# Designing a minibinder against a bacterial archease domain-containing protein

The target is an archease domain-containing protein from bacteria.

Target sequence: MDYRFVDHTGDFALEVEAADPEAAVEATARGLLHLLTDAPESVREVETRPITLEALDGASLLVELGNELLYLFEAEGFLWSRLVLTPGGPSPMEGALEGTLHGEPFDPSRHPIARPFKAVTHHGALLRSDAAGTEARIIVDL

Starting minibinder sequence: QEVDYDDEEELKRAIAEMRERFKRYGMDGEKAFELLEQYVDAGEYQFAYAMAKRVLDRYEREQ

Structure prediction before any mutation:
């Protein structure tokens, strides 16, 4: 498991350590699902959606990713399970990503929602990479 | 964001205005509106407001 949650007075920090920026972004998407539901395995990977995002920097990209995932869930009824970035695609460290979301239509009878999000915030957001690996962090307002 | 999440009447008033914006944009037959109504029916006004604002802000920015 490449992510952990840290409770901050009603907010949750999702913190990720991964080998590279692409893995960190992918783990952020998975961690966001696990924050949303205590049963992330209940989401079947039977539908795909392309995703392309551009932001000012890596930290902003993580925030845009979280907001896009929430939008797909709330506006289109698509519940993601996994993000797979396109090999050779744009670098998350430069504020861009291209990939495929795997998931399925939201079904309230099968998908327990534990923690609806009010927002994914820019405060405290981080994407940092060096020779030792990549660190990512976003703050979710519950 | 100007709305006090602890003021239920302010939330309800903001939600009512946002429901009218959904209708004005022709979005009252979409999944987002359905979810908004479900949150309102359940008394989940903070989530209703947050999700409606996110959807409407996105739509208006992209028009």
């Amino acid at each position: 498991m490449d992510y952990r949650f840290v409770d901050h007075t009603g907010d949750f920090a999702l913190e990720v350590e991964a080998a590279d920026p692409e893995a960190a972004v992918e783990a952020t998407a998975r961690g966001l699902l696990h924050l949303l539901t205590d049963a992330p395995e209940s989401v079947r990977e039977v539908e795909t959606r392309p995703i392309t995002l551009e932001a000012l920097d890596g930290a902003s990209l993580l925030v845009e990713l979280g907001n896009e995932l929430l939008y797909l869930f709330e506006a289109e009824g698509f519940l993601w399970s996994r993000l797979v970035l396109t090999p050779g695609g744009p670098s998350p460290m430069e504020g861009a990503l291209e990939g495929t979301l795997h998931g399925e239509p939201f079904d309230p009878s099968r998908h327990p929602i534990a923690r609806p999000f009010k927002a994914v915030t820019h405060h405290g957001a981080l994407l940092r990479s060096d020779a030792a690996g990549t660190e990512a962090r976003i703050i979710v307002d519950l | 964001q100007e709305v006090d999440y602890d003021d239920e009447e302010e939330l309800k008033r903001a939600i009512a205005e946002m429901r009218e914006r959904f209708k004005r944009y022709g979005m009252d037959g979409e999944k987002a509106f359905e979810l908004l109504e479900q949150y309102v029916d359940a008394g989940e006004y903070q989530f209703a407001y947050a999700m409606a604002k996110r959807v409407l802000d996105r739509y208006e920015r992209e028009q």

All structures here are computed rather than measured, and the effect of each sequence change is inferred from how a structure prediction model scores the interface.

## Binder helices 2 and 3

The first mutant, A32->G/R54->W, changes one residue in each of the binder's second and third helices. Neither has a known partner, because the starting design cannot be placed reliably on the target. The mutant is inferior by the score and is set aside. Its position is just as uncertain, so contacts cannot explain the difference.

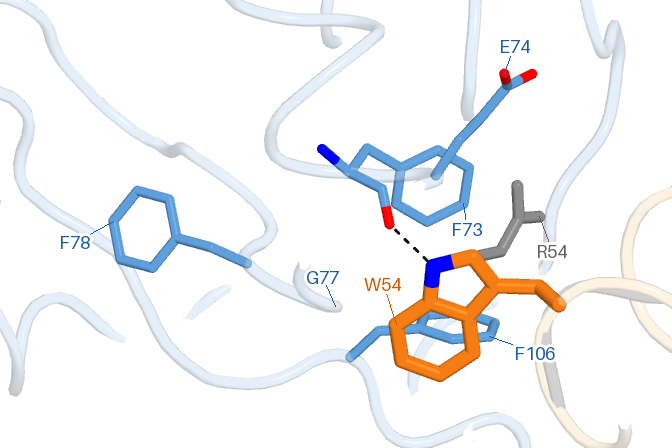
R54->W near target F73, E74 and F106, with the old side chain in gray, the new one in orange and target residues in blue. Only one of the repeated predictions is pictured each time, with dashes for its possible hydrogen bonds; the description keeps to bonds found in a majority of the models.

F47->V/R58->W also begins from the starting design, changing two helix 3 residues with no defined contacts. It is expected to be a far stronger binder and becomes the best design so far. The binder now has a definite position, with V47 against target P116 and K118, and W58 against target Y71 and A75. The compact valine may fit where phenylalanine is too bulky, and tryptophan offers a broad nonpolar face, but their contributions cannot be separated here.

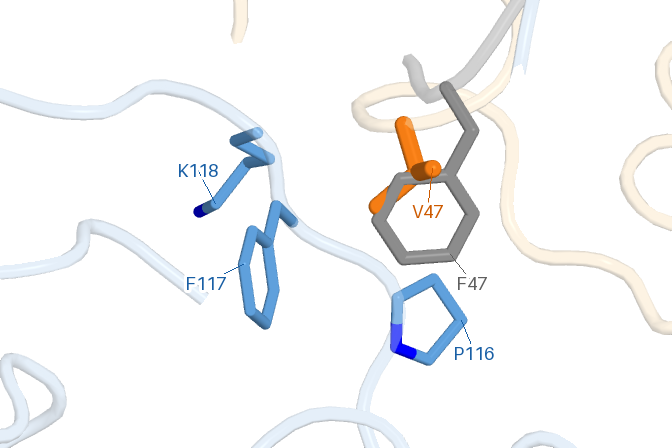
F47->V beside target P116, F117 and K118.

L35->A/M51->Y/R54->F alters the middle of this interface. Binder L35 rests on target F73, E74 and F106, and M51 on target E74. R54 lies against target L70, forms a salt bridge with E74 and hydrogen-bonds to the backbone of F117 and K118. The combination is predicted to be severely deleterious and is dropped. No dependable binding mode remains. Alanine lacks leucine's reach, tyrosine is more rigid than methionine, and phenylalanine can make none of arginine's polar bonds, so any of them could be responsible.

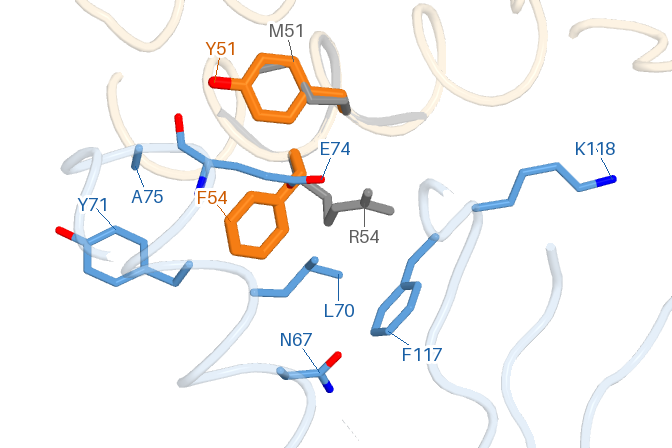
R54->F and M51->Y among target L70, Y71, E74, F117 and K118.

In K31->R/A32->L/E34->V, all the replacements fall early in helix 2. Binder K31 leans on target G77, while A32 grazes target E74 and A75, and E34 just reaches target P108. This mutant is expected to reduce affinity sharply, and it is not kept. The model can no longer settle on a position for the binder. Larger side chains at 31 and 32 may crowd the target, although the valine could also contribute.

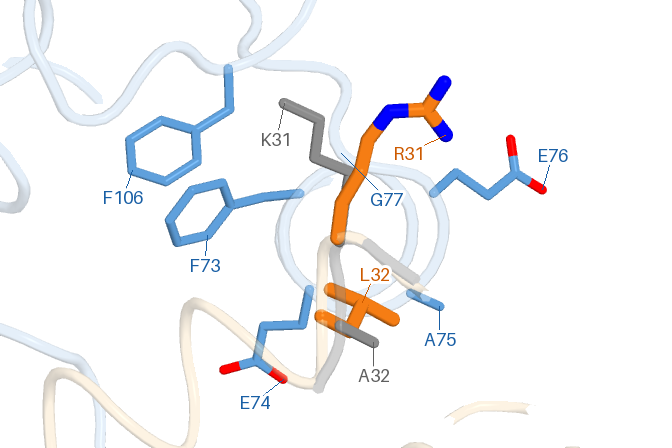
K31->R and A32->L near target E74, A75 and G77.

## Around the target's E68 to A75 helix

E34->I/W58->R replaces the binder glutamate that brushes target P108 and the tryptophan lying on target Y71 and A75. The pair is predicted to strengthen binding, and both replacements enter the best design so far. The restored R58 still lies against target Y71 and adds a salt bridge to E68, whereas I34 has no consistent partner. Arginine plausibly suits a site with an aromatic ring beside an acid, though isoleucine may help indirectly by favoring a helix. Evidently the binder can dock without W58, which points toward V47 as a useful part of the earlier gain.

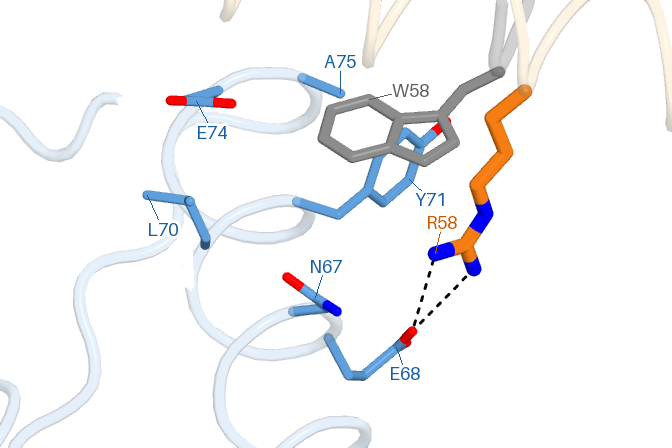
W58->R beside target E68, Y71 and A75.

Q46->D/R54->M/R58->K changes polar residues along helix 3. Binder Q46 lies against target K118 and hydrogen-bonds to it, R54 links target E74 to the F117 and K118 backbone, and R58 pairs with target E68. A much weaker binder is expected, so the mutant is discarded. Its placement on the target becomes unreliable. Methionine retains a long nonpolar chain but no charge or side-chain hydrogen-bond donors, making position 54 a likely cause. The shorter aspartate and lysine may also fail to reach their partners.

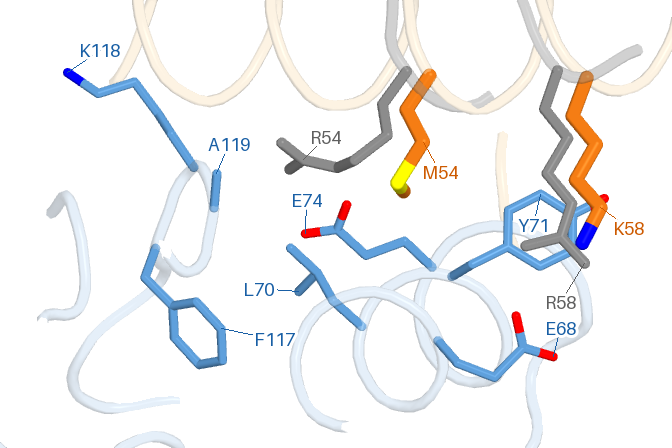
R54->M and R58->K with target E68, Y71, E74, F117 and K118.

## The target's F73, G77 and F106 surface

K31->Y/L35->E/Q38->K returns to helix 2. In the best design so far, K31 skims target residues E74 through G77, L35 sits on target F73 and E74, and Q38 lightly touches target F106 and P108. The mutant is far inferior by the score and goes no further. Y31 does settle against target E74, G77 and F106, but E35 and K38 make no lasting contact, and binder V55 loses its hold on target E74. A likely problem is the glutamate at 35, which puts negative charge beside an aromatic ring and another acid.

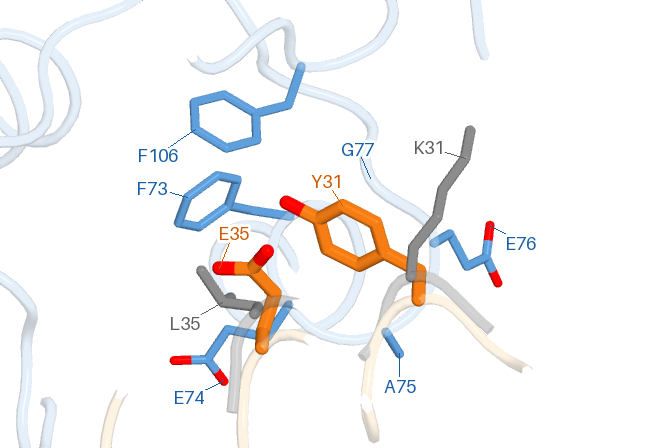
K31->Y and L35->E near target F73, E74, G77 and F106.

K31->T/A32->P/A42->R changes both ends of the same helix. Binder K31 and A32 make only glancing contact around target E74 and A75, and A42 has no regular partner. These replacements are expected to enhance affinity, and all are carried into the best design so far. T31 fits against target E74, G77 and F106, P32 fits against E74 and A75, and R42 hydrogen-bonds to the backbone of target I113.

Unchanged binder residues gain contacts too: I34 with target P108, L35 with F106 and Y39 with I113. Q46 stops packing against target K118 but keeps its hydrogen bond. Compact residues at one end and a long donor at the other may seat the whole helix more closely, and proline is often tolerated near a helix's beginning. No single replacement can be given the credit.

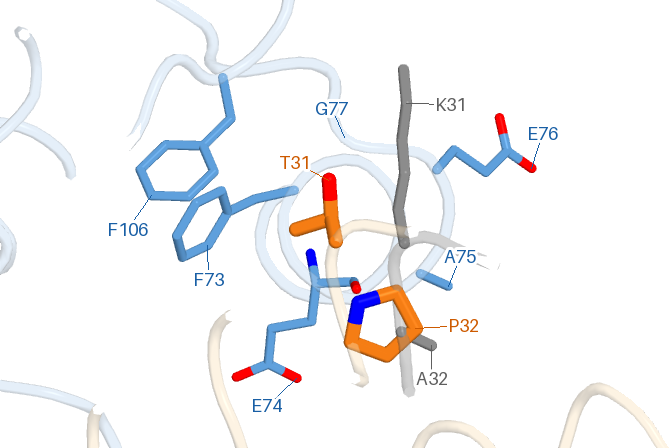
K31->T and A32->P beside target E74, A75, G77 and F106.

## Target K118 and the neighboring backbone

D6->M/Q46->E combines a binder loop residue that has no target partner with the glutamine that hydrogen-bonds to target K118. The change is predicted to be neutral and is not adopted. M6 stays off the interface, and E46 forms a salt bridge with K118. Charge pairing may offer little over a hydrogen bond here, since charged groups must give up favorable interactions with water to meet.

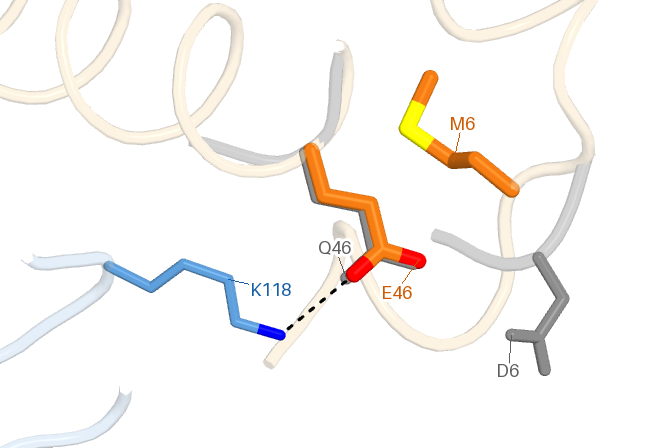
Q46->E, from D6->M/Q46->E, beside target K118.

P32->W/R42->Q/R54->Y replaces the binder proline on target E74 and A75, the arginine bonded to the target I113 backbone, and the arginine that links target E74 with the F117 and K118 backbone. It is predicted to weaken binding greatly and is rejected. The model finds no convincing arrangement for the complex. Tryptophan may be too large at 32 and glutamine too short at 42. Tyrosine, like phenylalanine and methionine before it, cannot reproduce the salt bridge and backbone bonding of R54.

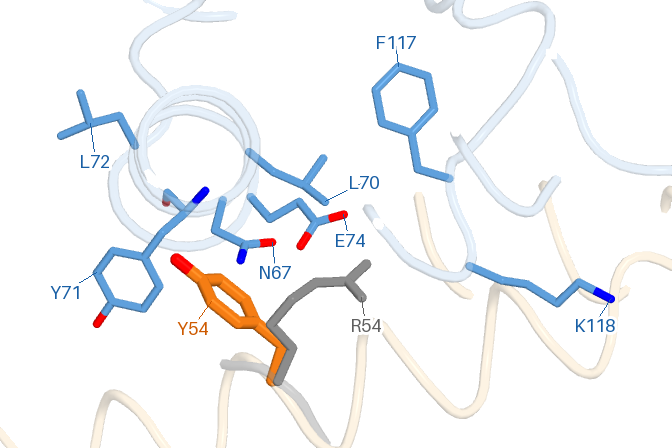
R54->Y among target L70, E74, F117 and K118.

## The binder's loops and the interface rim

E2->P/D41->E involves a residue near the binder's N-terminus and another in helix 2, neither in regular contact with the target. Expected affinity is essentially unchanged, and the best design so far stands. The new residues also stay clear of the target, which probably explains their lack of effect.

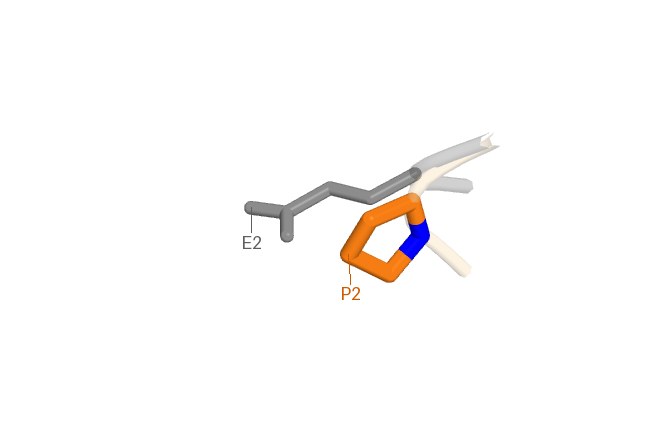
E2->P, with no target residue close enough to be drawn.

In D28->E/A50->S, the binder's loop aspartate has no steady partner, while the helix 3 alanine lies against target K118. The score barely separates this mutant from the best design so far, and it is not retained. E28 remains off the interface and S50 preserves the K118 contact. Serine is apparently small enough for the space, without its hydroxyl adding an evident benefit.

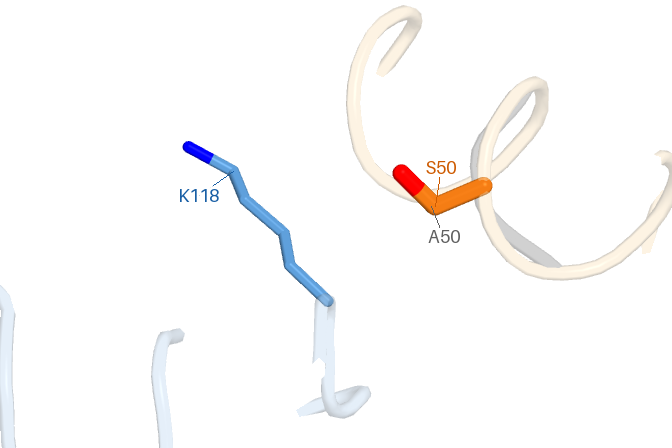
A50->S next to target K118.

## Nonpolar contacts on both binder helices

I34->T/V55->A reduces the binder side chains that rest on target P108 and on target E74 and A75, respectively. The mutant is expected to be a much weaker binder and is abandoned. T34 only grazes P108, and A55 loses steady contact altogether. The effects spread: binder T31 leaves target F106, P32 leaves target E74, and the salt bridge from R58 to target E68 breaks. Binder Y5 gains a contact with target K118, evidently without compensating. These branched nonpolar residues may support the alignment of both helices, although the pair does not reveal which matters more.

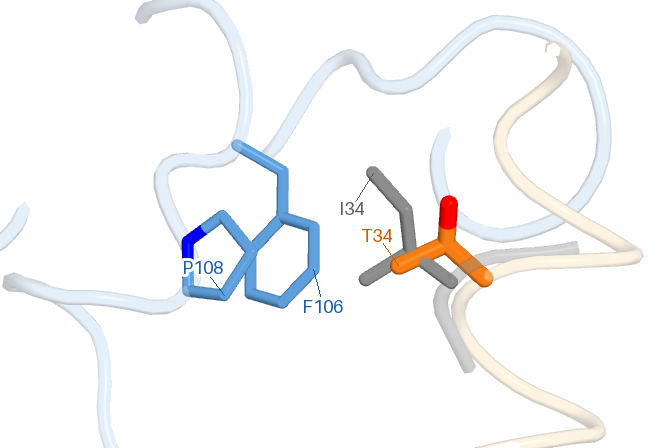
I34->T near target F106 and P108.

A50->S/Y59->H again changes the binder alanine on target K118, now with a helix 3 tyrosine that has no consistent contact. The predicted effect is neutral, so neither replacement is kept. S50 touches K118 as before, binder Q46 regains its packing against that lysine, and H59 has no partner. An added contact in a model thus need not bring a better score.

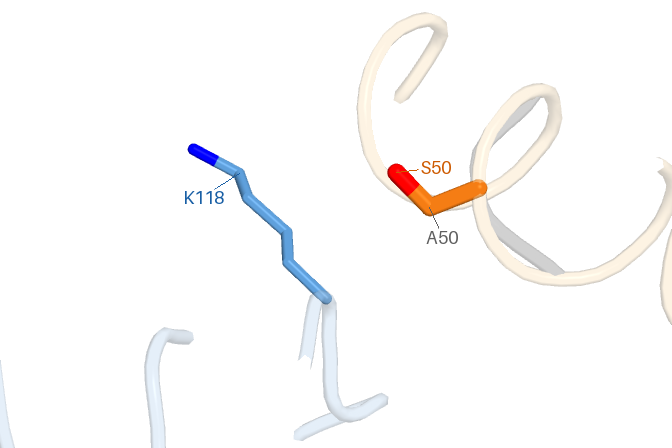
A50->S, from A50->S/Y59->H, beside target K118.

## The target's I113 to K118 segment

F33->Y/Q46->E pairs a helix 2 phenylalanine outside the interface with the binder glutamine bonded to target K118. No appreciable change in affinity is expected, and the best design so far is unchanged. Y33 makes no steady target contact, while E46 again forms a salt bridge. The lysine seems about equally well served by an amide or an acid.

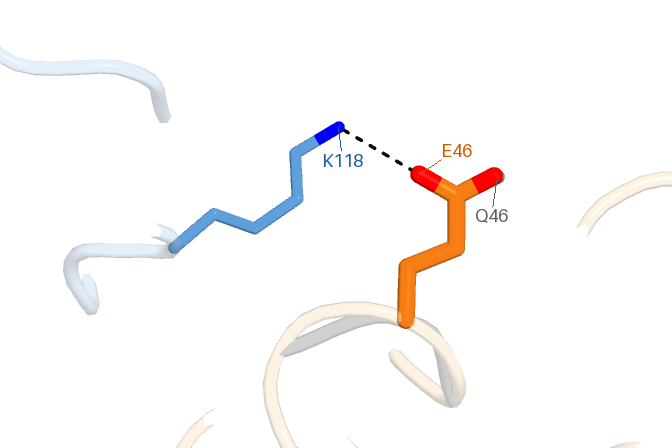
Q46->E, from F33->Y/Q46->E, facing target K118.

Q1->P/Q46->E/A50->S changes the binder's first residue, which has no target partner, along with Q46 and A50, which both meet target K118. This combination is also predicted to be neutral and is left behind. P1 stays free of the target, both E46 and S50 lie against K118, and E46 makes its salt bridge. Combining these conservative replacements uncovers no benefit, probably because they largely reproduce existing interactions.

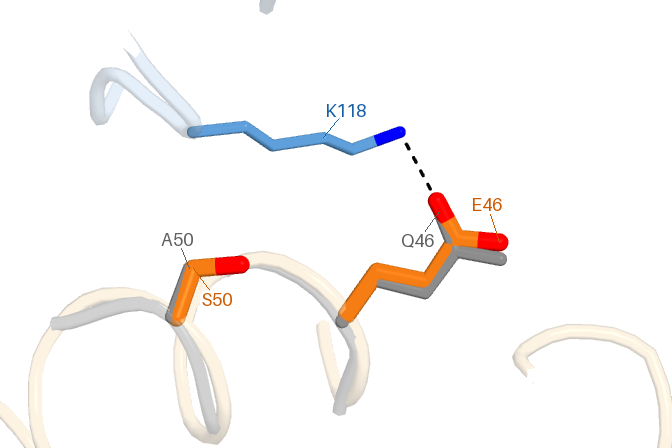
Q46->E and A50->S around target K118.

Y39->F/E44->P alters the binder tyrosine resting on target I113 and P116, and a glutamate in the loop between helices 2 and 3 that just touches P116. A large loss of affinity is predicted, and the mutant is set aside. F39 keeps P116 but loses I113, P44 has no steady contact, and binder Q46 no longer hydrogen-bonds to target K118. The missing hydroxyl may shorten the ring's reach, or proline may distort the loop that positions helix 3. Either could disturb this edge of the interface.

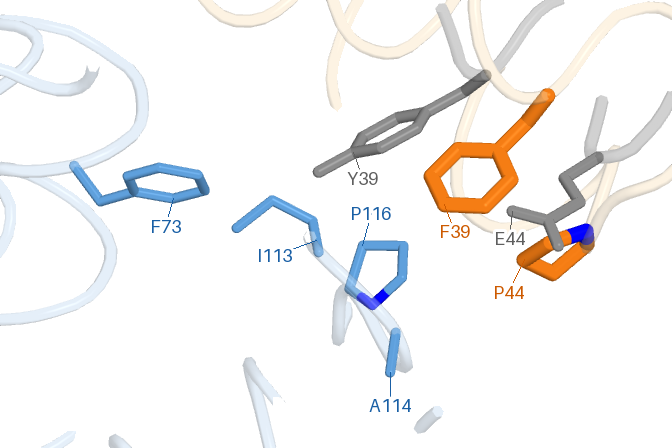
Y39->F and E44->P near target I113, A114 and P116.

V3->P/D7->S/Q46->E joins two N-terminal loop positions that lack target contacts with the binder's hydrogen-bond partner for target K118. It is predicted to bind about as well as the best design so far and is not taken up. P3 and S7 remain outside the interface, while E46 packs against K118 and pairs with its charge. Once more, exchanging one polar interaction for another appears to gain little.

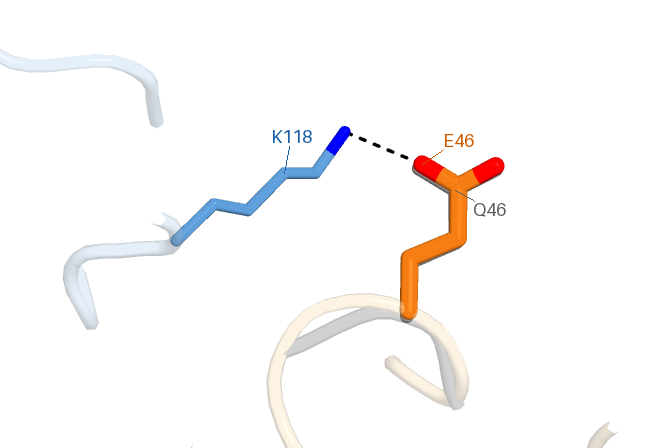
Q46->E, from V3->P/D7->S/Q46->E, with target K118.

## What the target wants from a binder

The best design overall is the one produced by K31->T/A32->P/A42->R. Relative to the start it carries K31->T/A32->P/E34->I/A42->R/F47->V, with position 58 back at its original arginine. Its interface is modelled with confidence, and it is expected to be a far stronger binder than the starting design.

Final sequence: QEVDYDDEEELKRAIAEMRERFKRYGMDGETPFILLEQYVDRGEYQVAYAMAKRVLDRYEREQ

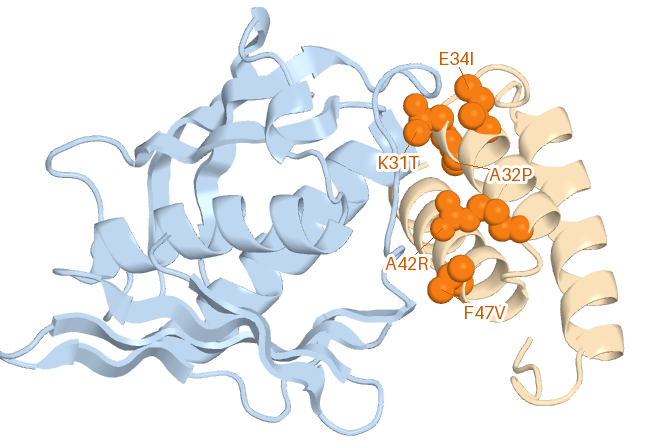
The final complex, with the target in pale blue, the binder in pale orange and the side chains that differ from the start as orange spheres.

On binder helix 3, the predictions favor arginine at 54, where it can reach both target E74 and the backbone of F117 and K118. Every mutant lacking it is inferior by the score, although each has other replacements too. Arginine also suits 58, beside target E68 and Y71. Moderate nonpolar side chains complete this face: V47 on target P116 and K118, M51 on E74, and V55 on E74 and A75. Target K118 accepts either glutamine or glutamate at binder position 46, and alanine or serine at 50.

On helix 2, the predictions favor compact T31 and P32 against the end of the target helix, and nonpolar I34 and L35 over target P108, F73 and F106. Farther along, Y39 covers target I113 and P116, and R42 reaches the I113 backbone.

The changes to avoid, judged from combined replacements, are loss of R54, large side chains at 31 or 32, alanine or an acid at 35, smaller residues at 34 and 55 together, and phenylalanine at 39 with proline at 44. The replacements tried in the binder's N-terminal loop and at 28, 33, 41 and 59 make little predicted difference.